Q: One helical glutamine of the UPF0235 protein E3J66_05750 hydrogen-bonds to the backbone of four residues in a single loop of this antibody Fv. How is the interface arranged around it?

Target: MKIEVKVKPNSKTEEVSQEGDSLMVKVKQPPKEGRANQAVIRLLAQHFGVPQSQVTILSGLRNKNKIIEVLER

Starting Fv: VH: QVQLVQSGAEVKKPGASVKVSCKASGYTFTSSGMHWVRQAPGQGLEWMGYINPSTGATKYAQNFQDRVTMTRDTSISTAYMELSRLRSDDTAVYYCARFPPVSIPGPGFFYWGQGTTVTVSS VL: DIVMSQSPSSLSASVGDRVTITCKSSQSLSNDPDFPAALAWYQQKPGKSPKLLIYWADSLASGVPDRFSGSGSGTDFTLTISSLQPEDFATYYCQQTFEGFTFGQGTKLEIK

Modelled complex:
């Protein structure tokens, strides 16, 4: 499945919450050199209960607004 | 508080099938994958696969690919694991397990069912 | 599937000892060496469901005493108990959470 995600880096807490048709993902890591991206992948893998390798950023690698794919097969 | 409550013990003959249930409460049933893990007597843990309760999509471990079917009924927050063409070496305790919500840090099987003993004997 | 190998298969120790258990994966459990590997550790006592100890190779799960620690990266991982307590005699399992969820074969820790 594909989902729209808005990332809030440098947060005090880690969180995944529904915002309309998209997910808001708060990570503690800075938006630097893929650190926030790796944290987003790990939190979404936990949120959906899937292997980490099945969560992929399809677009928005340098952008707070991302399209994420979760492989379920 | 989160609970995973499994169906009772089963005794089966070789060649039969078994279907184990796992009812979830205290945690949104559809938000996270439900996993199945078995343990033969005196042996280690063996991951069998998972189901996405929202979509019904499944991923099975290679060793179970042709014999296991995982399903769910969202109306009663219950997941099922069915193993067919049973052999004596399928004798084991079968567990359902789940990741915690992100508010509890850590992807891993934090929640476990109590286990269901399945005995396959002739 | 990724194969997980634990060492030793069993181990005898005394209360107060430092204990080290190792786990090796057949493939790297991380795409980026600067980020935690997708590896977990569990404790299981006879007749009980497993208990999560460590996630992401080195992070302590909620409610787990700090005498437990995890380390390692890539394919080589270690669980350490810094000062063994009577309640720590159990079987320990590693698990990869990168591609599927395969477990190591377990390490039984027994009282000497």
């Amino acid at each position: 499945m594909k989902i729209e995600v808005k990332v809030k880096p440098n947060s005090k807490t880690e969180e995944v919450s529904q915002e309309g048709d998209s997910l808001m993902v708060k990570v503690k890591q800075p938006p630097k050199e893929g650190r926030a991206n790796q944290a987003v992948i790990r939190l979404l893998a936990q949120h959906f209960g899937v292997p980490q390798s099945q969560v992929t950023i399809l677009s928005g690698l340098r952008n707070k607004n991302k399209i994420i794919e979760v492989l379920e097969r | 508080q989160v609970q995973l409550v499994q169906s009772g013990a089963e005794v089966k003959k070789p060649g039969a099938s078994v279907k184990v249930s796992c009812k979830a409460s205290g945690y949104t049933f559809t938000s996270s994958g439900m996993h199945w893990v078995r343990q033969a007597p005196g042996q280690g843990l063996e991951w069998m696969g998972y189901i996405n309760p929202s979509t019904g999509a499944t991923k099975y471990a290679q060793n179970f690919q042709d014999r296991v079917t995982m399903t769910r009924d969202t109306s009663i927050s219950t997941a099922y694991m069915e193993l067919s063409r049973l052999r004596s070496d399928d004798t084991a305790v079968y567990y359902c397990a789940r990741f915690p919500p992100v508010s509890i840090p850590g992807p891993g099987f934090f929640y476990w069912g109590q286990g269901t003993t399945v005995t396959v004997s002739s | 599937d990724i194969v997980m190998s634990q060492s030793p298969s069993s181990l005898s120790a005394s209360v107060g000892d430092r204990v080290t258990i190792t786990c090796k994966s057949s493939q790297s459990l991380s795409n980026d060496p600067d980020f935690p590997a997708a590896l977990a550790w569990y404790q299981q006592k006879p007749g009980k469901s497993p208990k999560l100890l460590i996630y992401w190779a080195d992070s302590l799960a909620s409610g787990v005493p700090d005498r437990f620690s995890g380390s390692g990266s890539g394919t080589d991982f270690t669980l350490t108990i810094s000062s063994l307590q009577p309640e720590d005699f159990a079987t320990y399992y590693c698990q990869q959470t990168f591609e599927g969820f395969t477990f190591g074969q377990g390490t039984k820790l027994e009282i000497k």

A: That is target Q46, held by VH P100, P101, I104 and G106 in CDR-H3. The target stretch that follows, F48 to Q54, runs past the VH loops and CDR-L3. Numbering is sequential along each chain. All structures and binding effects here come from computed models of the complex, not from measurements. Each design is compared with the template, the best sequence so far.

Q: What does VH S31→L/T58→Q do?

A: VH S31 in CDR-H1 grazes target H47 and F48, and VH T58 in CDR-H2 grazes target E72 and R73. The pair is predicted to be harmless but no better, so the template stays. The leucine packs against target H47, the glutamine remains peripheral, and VH V102 loses contact with target E14. These small changes may cancel.

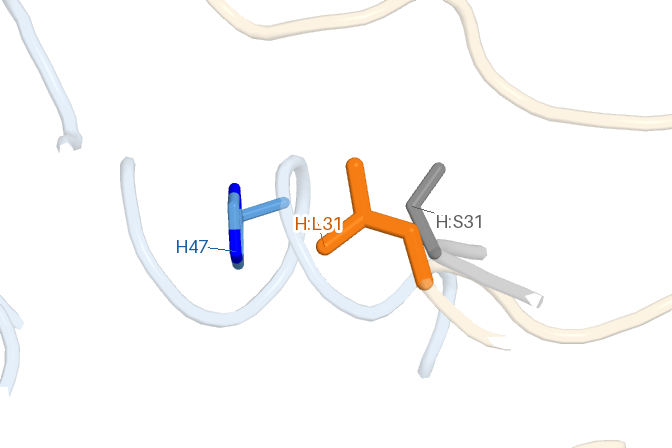
VH S31→L beside target H47, with the old side chain gray, the new one orange and the target blue. Only one of the repeated predictions is pictured each time, with dashes for its possible hydrogen bonds; a bond that most other predictions lack is treated as absent in the text.

Q: What about VH V102→T/P107→Y?

A: Both are in CDR-H3. The valine nestles among target E14, E15, V16, L43, Q46 and H47, while the proline rests on target Q46. This design ranks far lower, with no reliable binding pose. A hydroxyl may be unwelcome beside the nonpolar target V16 and L43, though the pair alone cannot show which substitution is responsible.

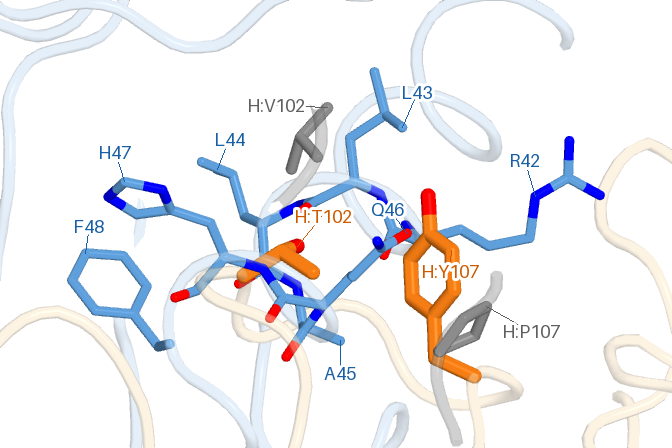
VH V102→T/P107→Y with target residues R42 through F48.

Q: And VL G100→L/F101→H, in CDR-L3?

A: The glycine just reaches target P51, and the phenylalanine lies against target V50 and P51. The change is predicted to destabilize the complex greatly, and the new contacts cannot be assigned. Leucine may crowd the loop, or the more polar histidine may cover that hydrophobic patch poorly.

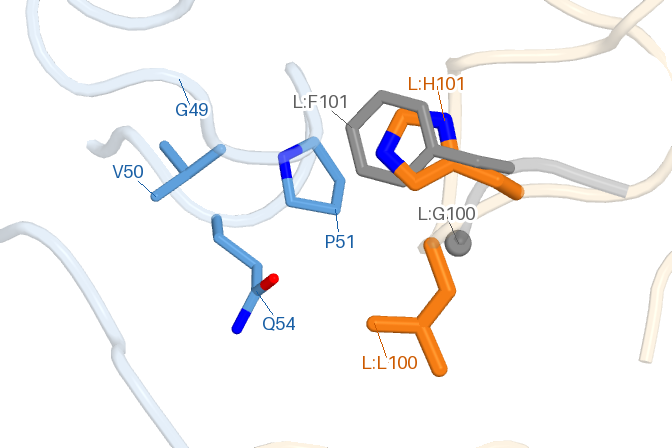
VL G100→L/F101→H with target G49, V50, P51 and Q54.

Q: How does VL F98→P/F101→L fare?

A: VL F98 contacts target S53 and hydrogen-bonds to it through the backbone, while VL F101 covers target V50 and P51. The design underperforms badly in silico and has no dependable pose. Proline lacks an amide hydrogen and restricts the backbone, so it could disrupt those bonds. Leucine, for its part, gives up a flat aromatic face.

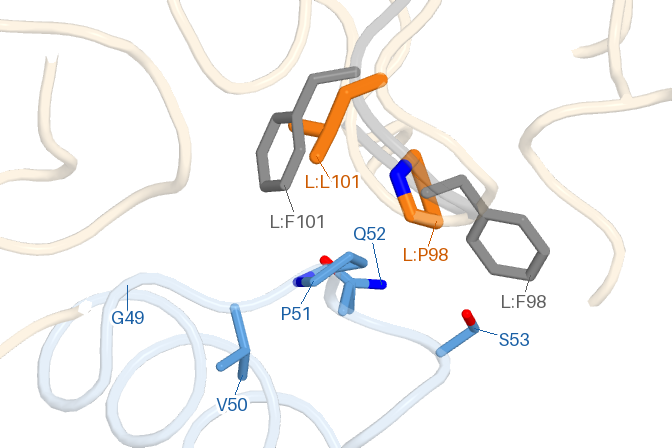
VL F98→P/F101→L with target residues G49 through S53.

Q: What happens with VH F99→L/VL F101→L?

A: VH F99 in CDR-H3 sits against target Q46 and G49, next to the patch under VL F101. Replacing both rings is predicted to be very harmful, and the Fv cannot be placed with confidence. Hydrophobicity alone seems insufficient at one or both sites. All three designs replacing VL F101 fall far behind, although each carries a second substitution.

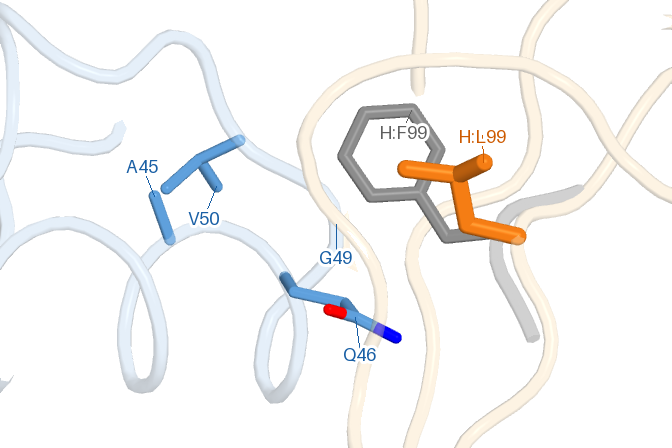
VH F99→L with target A45, Q46, G49 and V50.

Q: What of VH T55→R/VL F35→Q?

A: The CDR-H2 threonine brushes target E72, and the CDR-L1 phenylalanine leans on target Q38. This one ranks lower than the template. Its pose is too uncertain to show whether arginine pairs with target E72. Losing the ring's cover over the target helix is one possible cost, and the arginine's bulk is another.

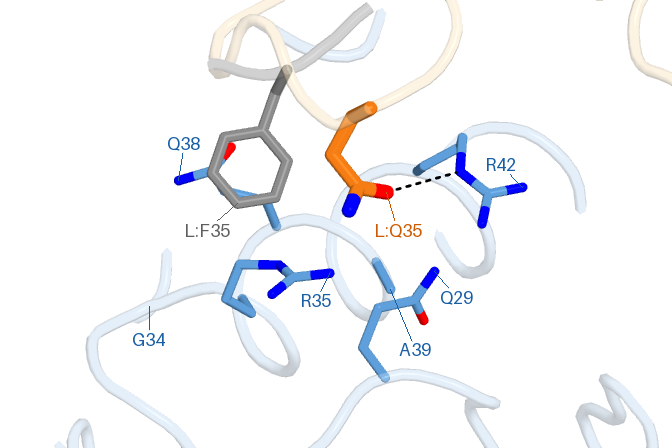
VL F35→Q with target residues including R35, Q38, A39 and R42.

Q: And VH G106→D/VL A38→V?

A: The glycine supplies one of the backbone bonds to target Q46, and the alanine, in CDR-L1, lightly touches target Q52. Together the substitutions are predicted to destabilize the complex severely, leaving no trustworthy pose. Glycine may permit a CDR-H3 shape that aspartate resists, but the valine could also contribute.

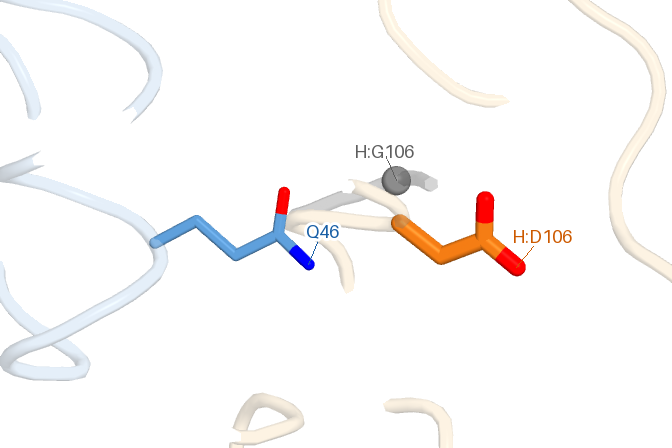
VH G106→D beside target Q46.

Q: What does VH K59→L do by itself?

A: This CDR-H2 lysine only skims target Q54. The design ranks about level, and the template is still the starting Fv. Leucine makes glancing contact with target P51, Q54 and R73, while VL P36 loses its packing against target R42. The lysine's charge apparently matters little here.

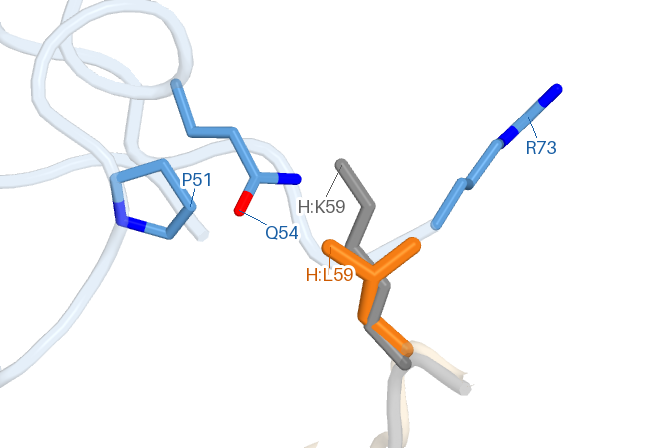
VH K59→L with target P51, Q54 and R73.

Q: How about VH S31→Q/VL A38→T?

A: Both old residues make marginal contacts, the serine with target H47 and F48 and the alanine with target Q52. The pair is predicted to be helpful, and this design becomes the template. VH Q31 now packs against target H47, and VL T38 against target Q52, so the larger side chains probably fill spare room. Neither is isolated, and leucine at VH 31 also reaches the histidine without a net gain. Since threonine resembles valine in shape, suspicion in the VH G106→D/VL A38→V pair shifts toward the aspartate.

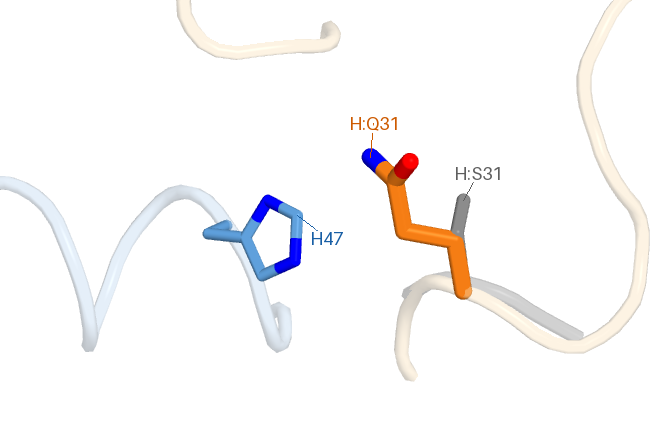
VH S31→Q beside target H47.

Q: On that template, what comes of VH F99→Y/V102→H?

A: The phenylalanine meets target Q46 and G49, and the valine occupies the niche by target V16 and L43. The design ranks much lower, without a credible pose. Histidine may be too large or polar for the niche, and tyrosine's hydroxyl may lack room or a partner.

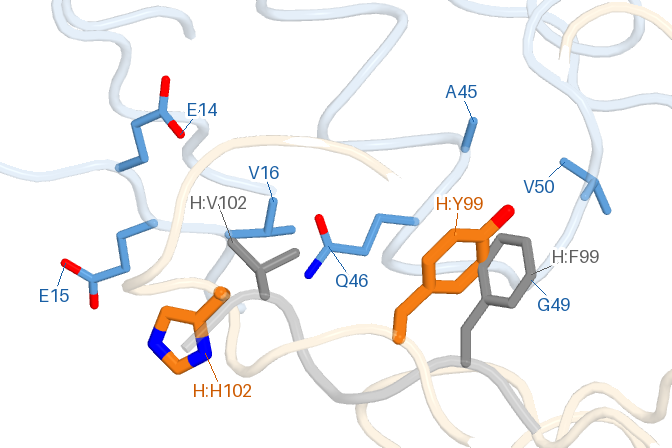
VH F99→Y/V102→H with target residues including E14, V16, Q46 and G49.

Q: And VH P107→Y alone?

A: The proline packs only against target Q46. The tyrosine design outperforms the template in silico and takes its place. The ring lies over target A45 and Q46, and the residue hydrogen-bonds to the backbone of target V50 and Q52. That plausibly outweighs a lost bond between VH K59 and target Q54. It also points to VH V102→T as the liability in the earlier pair, though the template has changed in between.

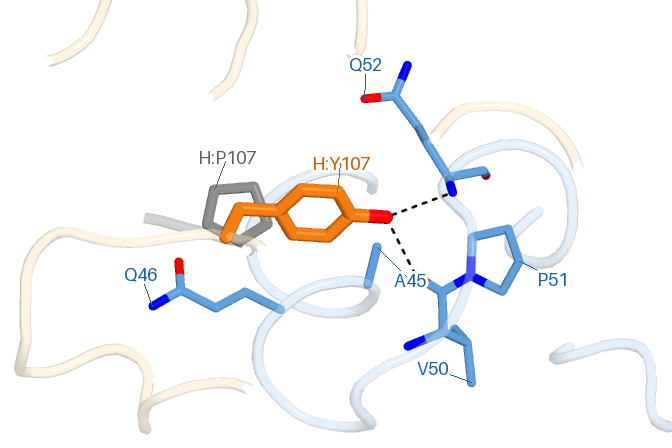
VH P107→Y with target A45, Q46, V50, P51 and Q52.

Q: What about VL G100→R?

A: That CDR-L3 glycine hardly contacts target P51. The substitution is predicted to be highly harmful, and no convincing pose emerges. The glycine's slight contact does not explain this. With the leucine-containing design also ranking far lower, the likely need is for a tiny residue or for glycine's backbone freedom.

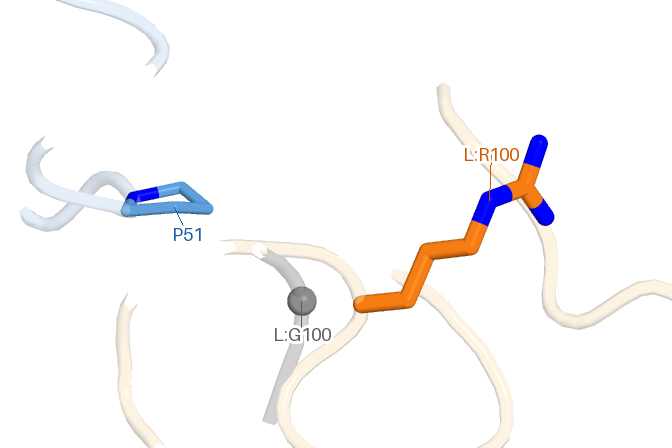
VL G100→R beside target P51.

Q: How does VH T55→S/VL T97→G compare?

A: In the current template, VH T55 hydrogen-bonds to target E72, and VL T97 in CDR-L3 only brushes target P51 and Q52. The pair is predicted to stabilize the complex, and both substitutions join the template. Serine keeps the bond to target E72. Glycine makes a backbone-to-backbone bond with target Q52, as threonine does in the starting Fv, and VL F98 gains packing on that same glutamine. Removing a side chain may let CDR-L3 settle closer, but the serine could share the credit.

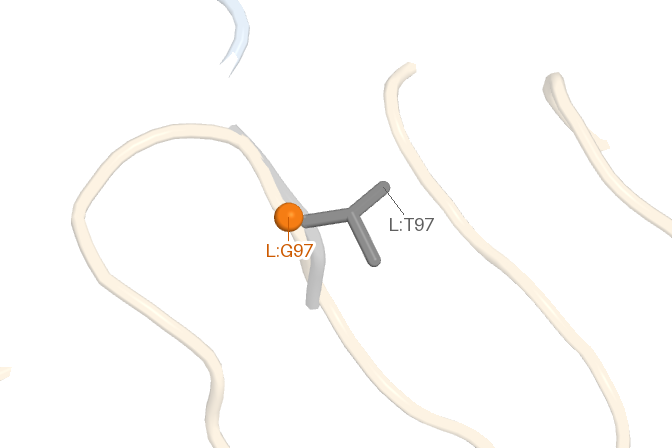
VL T97→G, with no target residue near enough to be drawn.

Q: And VH N52→Y/V102→I?

A: The CDR-H2 asparagine hydrogen-bonds to target E72, and the valine's contacts include target E14 and E15. This design underperforms in silico. Tyrosine trades the bond for packing on target M1, F48 and L71. Isoleucine keeps target V16, L43, Q46 and H47 but loses both glutamates. Elsewhere, VH Y50 gains target L71 and VH F99 gains target V50, while VH S55 and A57 let go of target E72 and VL F35 loses target I41. The added hydrophobic contact apparently cannot repay these losses.

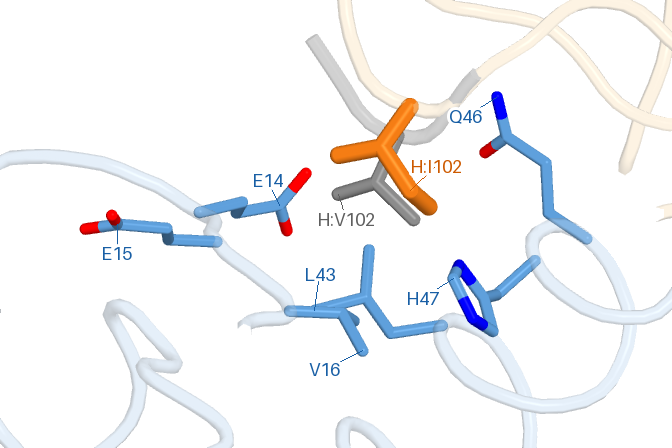
VH V102→I with target E14, E15, V16, L43, Q46 and H47.

Q: What does VH Y50→Q/VL E99→N do?

A: The CDR-H2 tyrosine presses on target V50 and P51 and hydrogen-bonds to target Q54. The CDR-L3 glutamate grazes target P51 and S53. The design ranks far lower, and its pose is unresolved. Losing the tyrosine seems the likelier cause, since glutamine can hydrogen-bond but offers no ring, though the two effects are not separated.

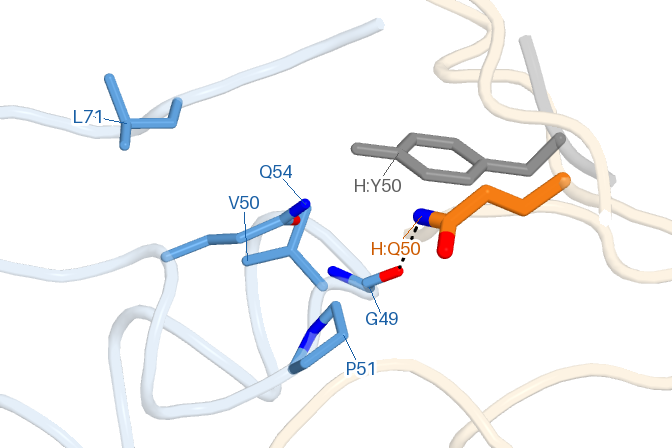
VH Y50→Q with target G49, V50, P51, Q54 and L71.

Q: Which design is best overall?

A: It is the one carrying VH S31→Q/T55→S/P107→Y and VL A38→T/T97→G. It ranks far higher than the starting Fv, and its interface is predicted with moderate confidence.

Its sequence: VH: QVQLVQSGAEVKKPGASVKVSCKASGYTFTQSGMHWVRQAPGQGLEWMGYINPSSGATKYAQNFQDRVTMTRDTSISTAYMELSRLRSDDTAVYYCARFPPVSIPGYGFFYWGQGTTVTVSS VL: DIVMSQSPSSLSASVGDRVTITCKSSQSLSNDPDFPATLAWYQQKPGKSPKLLIYWADSLASGVPDRFSGSGSGTDFTLTISSLQPEDFATYYCQQGFEGFTFGQGTKLEIK

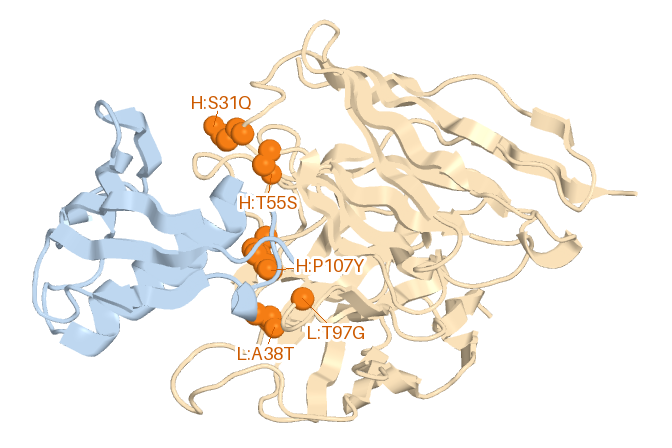
The whole final complex, with the target pale blue, the Fv pale orange and the side chains that differ from the start as orange spheres.

Q: So what does this target want from a binder?

A: The predictions favor a CDR-H3 backbone wrapped around target Q46, with glycine at VH 106, a compact valine at VH 102, and a tyrosine at VH 107 that both packs and bonds to the target backbone. They favor aromatic rings at VH 50, VH 99 and VL 101 around target G49 to P51, and at VL 35 against the helix.

Toward the edges, the preferred design has small polar residues at VH 52 and 55 bonding to target E72, glutamine at VH 31 on target H47, and threonine at VL 38 on target Q52. VL G97 and F98 pair their backbones with target Q52 and S53.

The predictions argue against bulk at VL 100, proline at VL 98, aspartate at VH 106, polar or larger residues at VH 102, and loss of the central rings. Of these preferences, only those at VH 107 and VL 100 rest on single substitutions, and the rest are inferred from pairs and modelled contacts.